Reading a Nanobody Interface One Replacement at a Time

The target is an ABC-type transport auxiliary lipoprotein component domain-containing protein from Vibrio, and the binder is a nanobody. Residues are numbered sequentially along each chain.

Target sequence: MPHSVDAPKLEIEFEQFNGSYTGNAELKGSWKLGEKQGEFDIEEPLAEDGYPALVTALSQGLTSLLADIQQQAN
Starting nanobody, the first baseline: QVKLQQSGGGLVQPGGSLRLSCAASESLSVLYMMGWYRQAPGNQRELVATILSSGYAIYADSVKGRFTISRDNAKNTVYLQMNNLEPGDTAVYYCNLIVLSLGGPPVEYWGQGTQVTVSS

Backbone model:
Amino acid sequence: MPHSVDAPKLEIEFEQFNGSYTGNAELKGSWKLGEKQGEFDIEEPLAEDGYPALVTALSQGLTSLLADIQQQAN
Amino acid sequence: QVKLQQSGGGLVQPGGSLRLSCAASESLSVLYMMGWYRQAPGNQRELVATILSSGYAIYADSVKGRFTISRDNAKNTVYLQMNNLEPGDTAVYYCNLIVLSLGGPPVEYWGQGTQVTVSS
Repeated sequence: MPHSVDAPKLEIEFEQFNGSYTGNAELKGSWKLGEKQGEFDIEEPLAEDGYPALVTALSQGLTSLLADIQQQAN
Repeated sequence: QVKLQQSGGGLVQPGGSLRLSCAASESLSVLYMMGWYRQAPGNQRELVATILSSGYAIYADSVKGRFTISRDNAKNTVYLQMNNLEPGDTAVYYCNLIVLSLGGPPVEYWGQGTQVTVSS
């Protein structure tokens, strides 16, 4: 029997991956995983001013995105 | 346990260029952010640049147009090309890696630091 499928590859395309003047990290874009796909528009507040807090907030947004994708792929 | 091996740095005159490298000791996950922070004496550590595993990069305003971050997936390495260096770029540069995984918290790693000195 040939192997029926390869493991699906997660593809993420970002329209926004930045901070805003309102003090939020902004993550916007689309994703594909096998035959499933979706869009996301996530805002994460910064705990304080500055780029280190922005990177932390972006990391938190990515973690939330991955959790959402995992749930939809089930 | 991921370890970060930094290289590059040193003394350069204003207007000069340097290239920093940071190599991860292990293959990285599908989703990670890797880049540099810097710290001058008396200041807090500040972002210089970071690059997402997909290739999307973030630069601090103070370095936009002069610094370029890039990655080599085959070597698990990122590079910071620093051009038109100014005395204000003098600092210790720390490699930073944030690894993201499904269902778990991010894990952060730091390099040992590399001195960059811009002086006439």

Every structure and every outcome described here is computed, not measured in a laboratory.

1. Position 31 lies in CDR1 of the binder. What does the replacement L31->Q do to binding? Prediction: binding suffers, and the baseline stays as it is. In the baseline, the binder's L31 rests against L62 and L66, two leucines on a target helix. With Q31, the model no longer settles on a trustworthy placement for the contact, so there is no new arrangement to compare. A likely reason is polarity: glutamine's amide is a poor match for a greasy leucine surface.

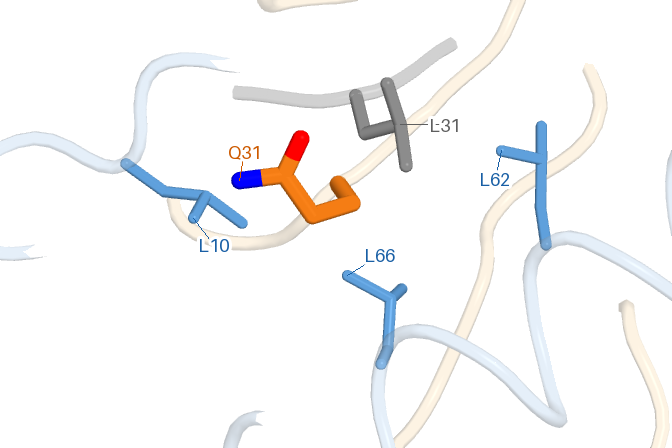
Close-up of L31->Q, with the old side chain in gray, the new one in orange and the target's L10, L62 and L66 in blue. The close-ups each come from a single predicted structure, whose polar contacts are dashed; some don't hold up in repeat predictions, and the text doesn't count them.

2. Position 58 is in CDR2. Would the binder hold the target more firmly with I58->L? Prediction: no, less firmly, so I58 stays. The binder's I58 begins in contact with F17, on a target strand. The mutant again leaves the model without a dependable placement. Isoleucine and leucine are equally greasy and equal in size, differing only in where the side chain branches. The contacts therefore offer no clear explanation for the loss.

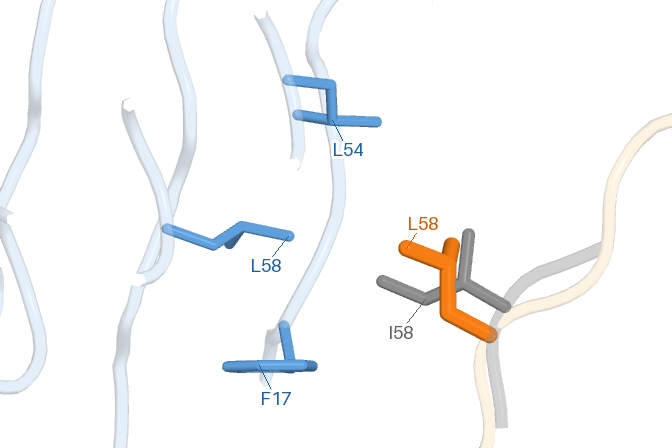
Close-up of I58->L, with the target's F17, L54 and L58 drawn.

3. Imagine a version of this binder that differs from the baseline only by Y56->F, also in CDR2. How does its affinity compare? Prediction: higher affinity than the baseline, and F56 is carried forward. The binder's Y56 touches F17 alone, whereas F56 lies against both F14 and F17 on the target. Nearby, L31 picks up I12 while M33 gives up S59. Phenylalanine keeps the aromatic ring but sheds tyrosine's polar hydroxyl, which plausibly suits a surface made of two phenylalanines.

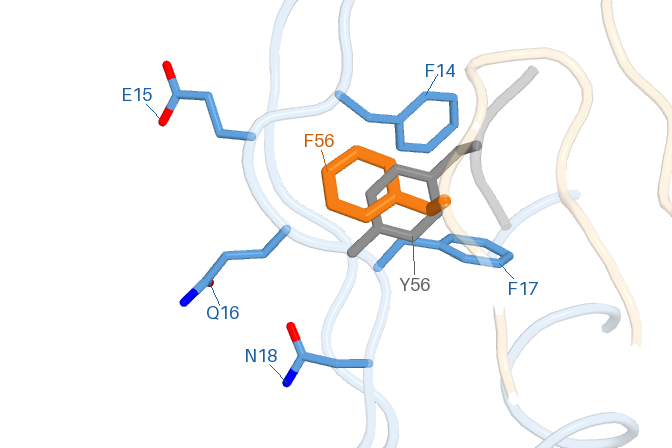
Close-up of Y56->F, with the target's F14, E15, Q16, F17 and N18 drawn.

4. Position 100 sits in CDR3. What is the effect of L100->Y on binding? Prediction: binding improves by a large margin, and Y100 joins F56 in the baseline. L100 makes only greasy contacts, with the target's L62 and L66. Y100 gives up L66 but keeps L62, and adds both packing and a hydrogen bond to S59. Elsewhere, F56 gains a contact with Q16. The likely advantage is that tyrosine offers a ring for the leucine and a polar hydroxyl near the serine, so one side chain serves both kinds of neighbor.

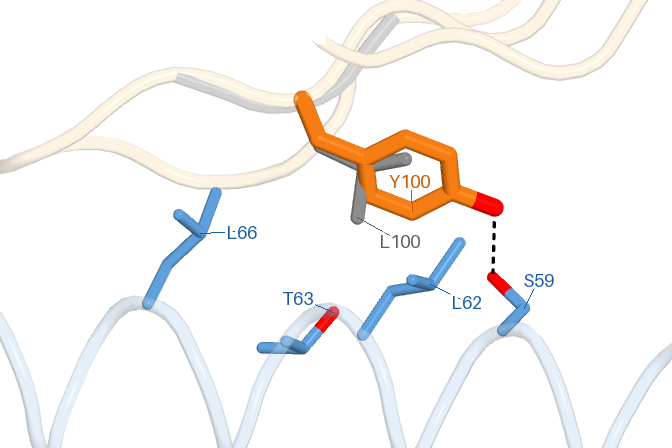
Close-up of L100->Y, with the target's S59, L62, T63 and L66 drawn.

5. Back in CDR1, would the binder hold on more firmly with L31->F? Prediction: no, far less firmly, and L31 stays. In the current baseline, L31 nestles among four target residues: I12, F14, L62 and L66. F31 keeps I12 and gains L10, but loses the other three. The disturbance reaches its neighbors, as V30 loses L10 and both M33 and L52 lose L62, while Y100 gains L66. Phenylalanine is just as greasy as leucine but bulkier, so size is the probable problem.

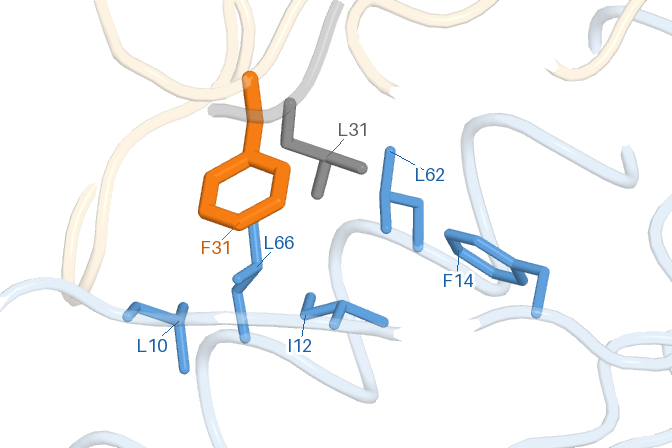
Close-up of L31->F, with the target's L10, I12, F14, L62 and L66 drawn.

6. Imagine the baseline, now carrying F56 and Y100, altered only by I58->L. How does its affinity compare? Prediction: roughly unchanged, so I58 is kept. I58 lies against N18 and L58 of the target, while the mutant's L58 lies against F17 and that same target L58. One neighbor is traded for another, and the greasy character of the side chain is preserved, which may be why little changes. The same replacement is predicted to hurt the starting design, so its effect appears to depend on the surrounding sequence.

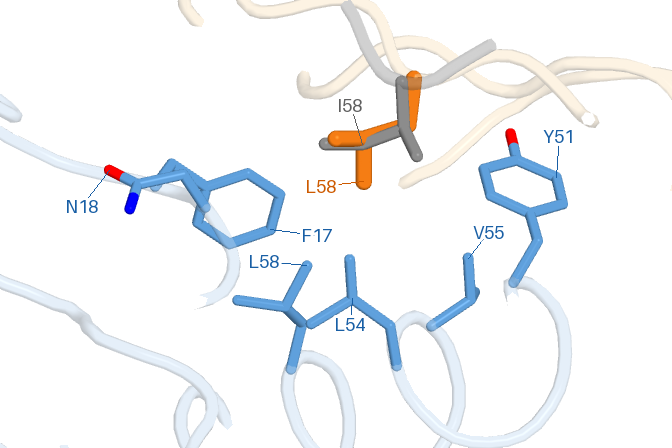
Close-up of I58->L, with the target's F17, N18, Y51, L54, V55 and L58 drawn.

7. Position 103 is a glycine in CDR3. What does G103->A do to binding? Prediction: binding is unaltered, and G103 remains. The glycine only grazes the target's Q70, and the alanine makes no lasting contact at all. The replacement adds a single small methyl group at a spot that contributes little to begin with, so a flat result is unsurprising.

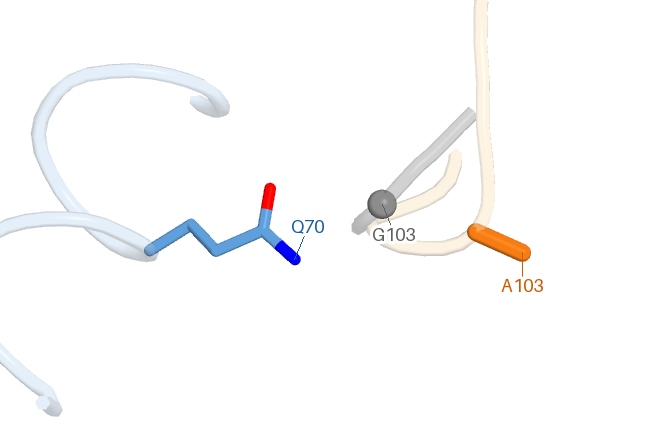
Close-up of G103->A, with the target's Q70 drawn.

8. Position 52 belongs to CDR2. Does L52->E give the binder a firmer hold? Prediction: no, a weaker one, and L52 stays. The leucine lies against F14, F17 and L62 of the target. The glutamate still reaches the two phenylalanines but loses L62, and F56 loses its contact with Q16. The probable cost is charge: glutamate is normally negative, and these three greasy neighbors offer nothing to balance it.

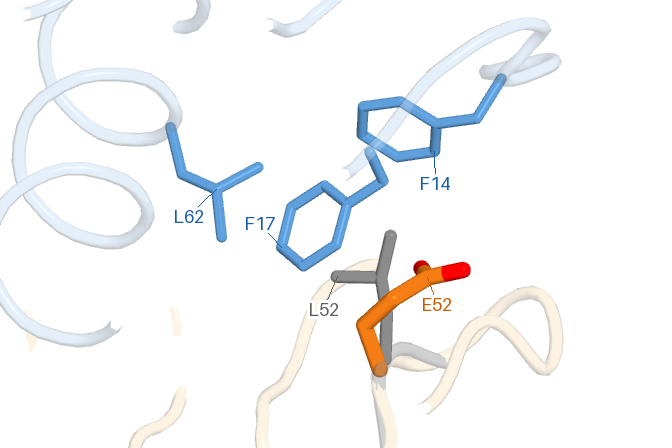
Close-up of L52->E, with the target's F14, F17 and L62 drawn.

9. Imagine a mutant that differs from the baseline only by Y59->S, near the end of CDR2. How does its affinity compare? Prediction: comparable, so Y59 is retained. The tyrosine makes only marginal contact with the target's Y51, and so does the serine. Trading a large aromatic side chain for a small polar one seems to matter little here, presumably because the position sits at the margin of the interface.

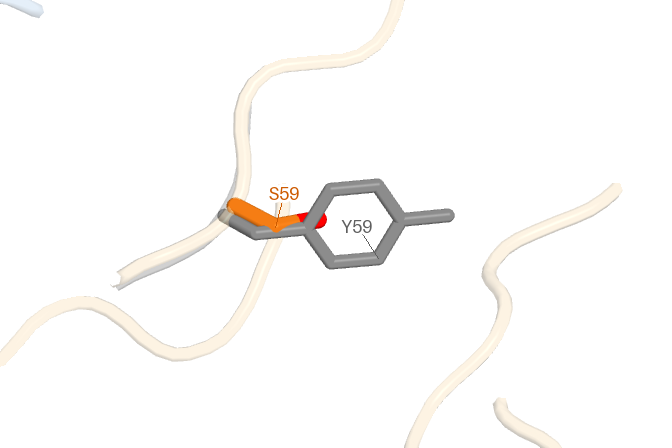
Close-up of Y59->S, where no target residue is close enough to be drawn.

10. What happens to binding when the replacement at position 52 is L52->M? Prediction: binding is unaltered, and L52 stays in the baseline. The methionine touches the same three target residues as the leucine: F14, F17 and L62. Around it, L47 gains P52, T50 gains V55 and I58 gains Y51, while F56 loses Q16 and the D61 hydrogen bond to Y51 disappears. Methionine is flexible, uncharged and largely greasy, so it probably fills leucine's role without adding to it.

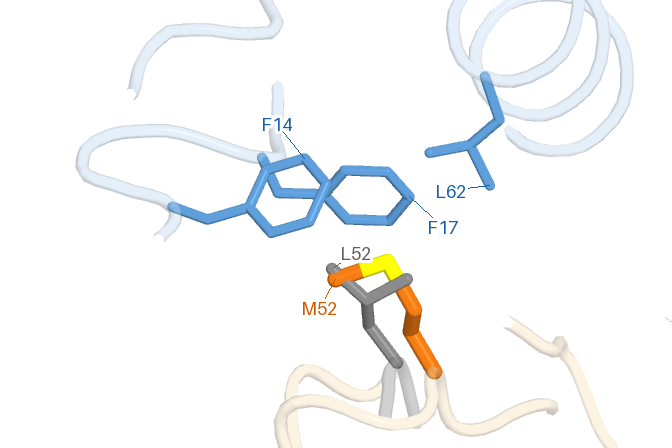
Close-up of L52->M, with the target's F14, F17 and L62 drawn.

11. Would F56->N make the binder hold the target more firmly? Prediction: no, about as firmly as before, so F56 stays. The phenylalanine lies against F14, E15, Q16 and F17 of the target, and the asparagine keeps only F17. M33 regains S59, which may offset part of the loss. Even so, the contacts do not really explain why so large a reduction at position 56 comes at no predicted cost.

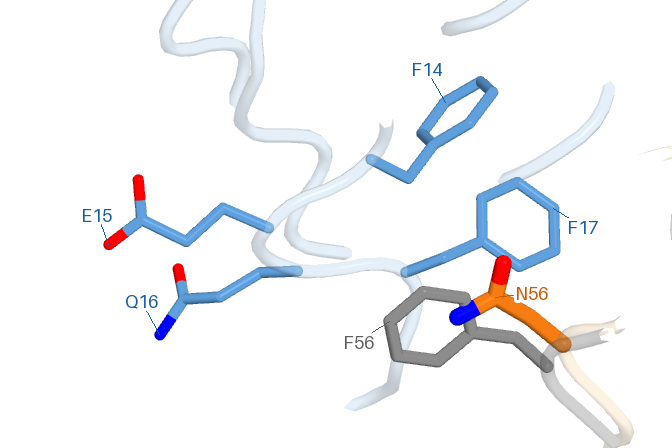
Close-up of F56->N, with the target's F14, E15, Q16 and F17 drawn.

12. Imagine a version that differs from the baseline only by S54->A, in CDR2. How does its affinity compare? Prediction: higher affinity, and A54 joins F56 and Y100 in the baseline. S54 merely grazes the target's F14, while A54 lies firmly against it. L47 also gains P52, and both T50 and I58 gain V55, although the D61 hydrogen bond to Y51 is lost. Removing serine's polar hydroxyl beside an aromatic ring is a reasonable explanation for the gain.

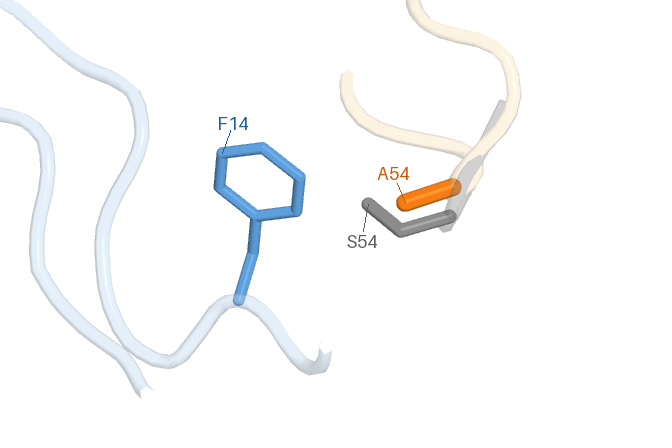
Close-up of S54->A, with the target's F14 drawn.

13. Position 106 is a proline in CDR3. How does P106->Y affect binding? Prediction: binding suffers, and P106 stays. The proline brushes T63 of the target, and the tyrosine brushes both S59 and T63 without settling on either. A60 gains packing on Y51, and D61 regains its hydrogen bond there. Against that, L47 loses P52, T50 loses V55 and L52 loses L62. Tyrosine is much larger than proline, and its bulk may unsettle these neighbors while earning little contact of its own.

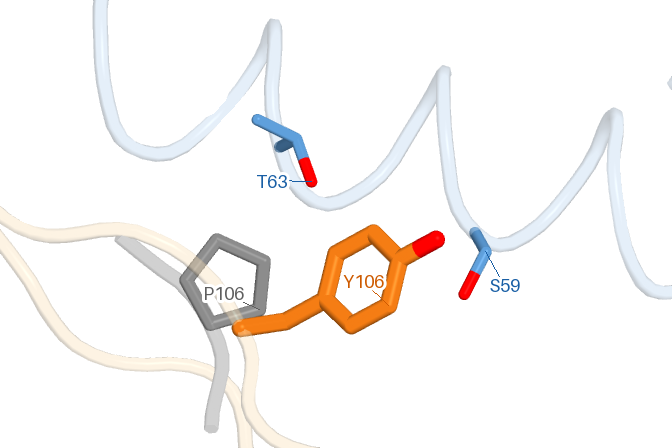
Close-up of P106->Y, with the target's S59 and T63 drawn.

14. Does the binder grip more firmly with M33->Y, in CDR1? Prediction: no, far less firmly, so M33 remains. Methionine and tyrosine touch the same target residues, F17 and L62, so the direct contacts alone do not account for the drop. The changes lie around them: L47 loses V55, L52 loses L62 and I58 loses L58, while Y100 gains L66. Tyrosine is bulkier and more rigid than methionine, and may be crowding its neighbors.

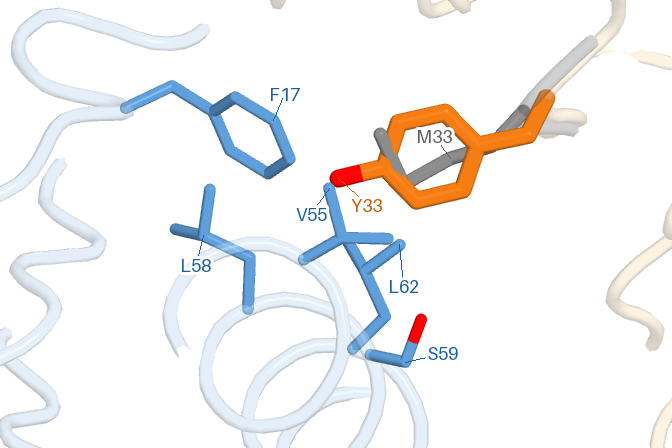
Close-up of M33->Y, with the target's F17, V55, L58, S59 and L62 drawn.

15. Imagine the baseline altered only by Y59->F. How does its affinity compare? Prediction: roughly unchanged, and Y59 stays. Both the tyrosine and the phenylalanine make only slight contact with Y51 of the target. The replacement removes one hydroxyl and keeps the ring, and that hydroxyl seems to do no important work at this outlying position.

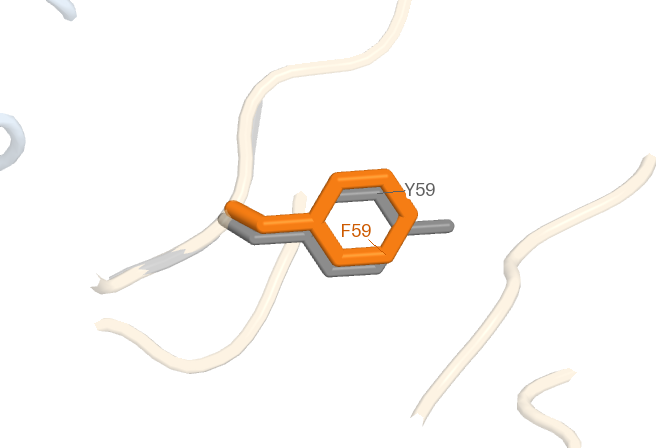
Close-up of Y59->F, where no target residue is close enough to be drawn.

16. What does G103->N do to binding? Prediction: binding is unaltered, so G103 is kept. In this baseline, the backbone of G103 makes a hydrogen bond to the target's Q70. With N103 that bond is gone and only a faint contact with Q70 remains. Since the predicted outcome does not move, this single polar link is probably not a major contributor.

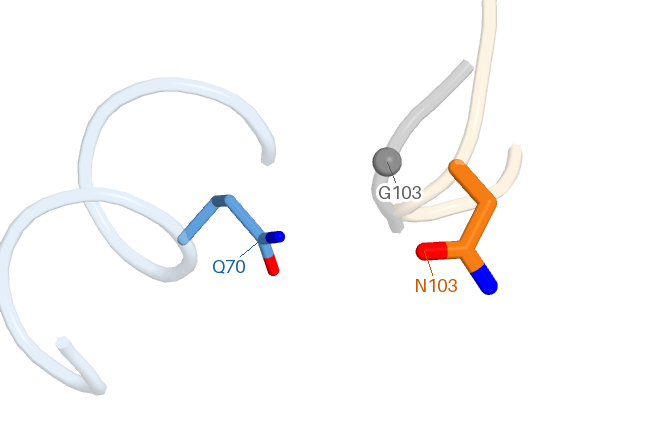
Close-up of G103->N, with the target's Q70 drawn.

17. Would the binder hold more firmly with F56->L? Prediction: no, less firmly, and F56 stays. The phenylalanine lies against F14 and F17 of the target, while the leucine only skims them. L47 also loses P52, and T50 and I58 both lose V55, though D61 regains its hydrogen bond to Y51. Leucine is greasy but has no aromatic ring, which may be what the two phenylalanines favor.

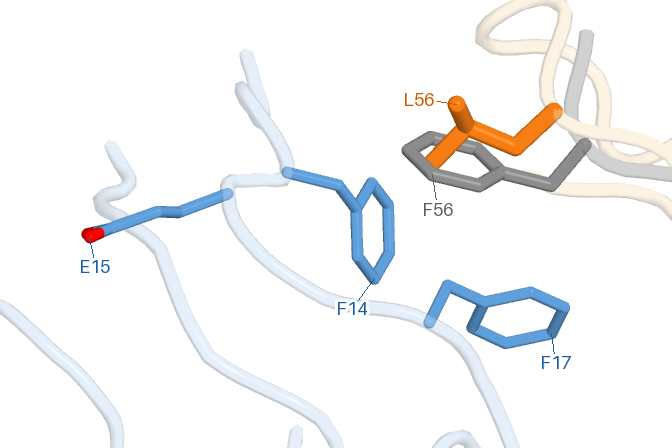
Close-up of F56->L, with the target's F14, E15 and F17 drawn.

The overall best design is therefore the starting nanobody with Y56->F/L100->Y/S54->A, predicted to bind far better than the start.

Final nanobody: QVKLQQSGGGLVQPGGSLRLSCAASESLSVLYMMGWYRQAPGNQRELVATILSAGFAIYADSVKGRFTISRDNAKNTVYLQMNNLEPGDTAVYYCNLIVYSLGGPPVEYWGQGTQVTVSS

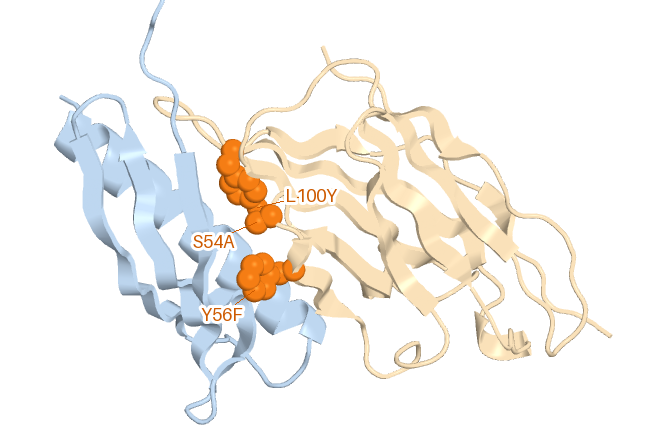
The whole final complex, with the target in pale blue, the binder in pale orange and the side chains that differ from the start shown as orange spheres.

What does this target want from a binder? The predictions favor a greasy core with one well-placed polar contact. At its center, the binder's L31, M33 and L52 meet a surface formed by the target's I12, F14, F17, L62 and L66. Position 31 favors leucine: glutamine and the bulkier phenylalanine are both predicted to do worse. Position 52 accepts leucine or methionine but not glutamate, which suggests a need for an uncharged, flexible, greasy side chain. Position 33 favors methionine over tyrosine.

At position 100, tyrosine is strongly favored over leucine, apparently because it can pack on L62 and also hydrogen-bond to S59. Beside F14, alanine at position 54 is favored over serine. At position 56, phenylalanine is favored over tyrosine and leucine, but asparagine is predicted to match it in an earlier baseline, so the case for an aromatic ring there is suggestive, not settled. Position 58 suits a greasy side chain. Isoleucine is the safer choice, since leucine is predicted to hurt in one baseline and to be neutral in another.

Positions 59 and 103 tolerate the changes tried, so they are unpromising places to look for gains. The predictions advise against putting charge into the greasy core, adding bulk at positions 31 or 33, or replacing P106 with tyrosine. They also show that touching the same target residues is not enough: a replacement can keep its own contacts and still do worse when its neighbors lose theirs.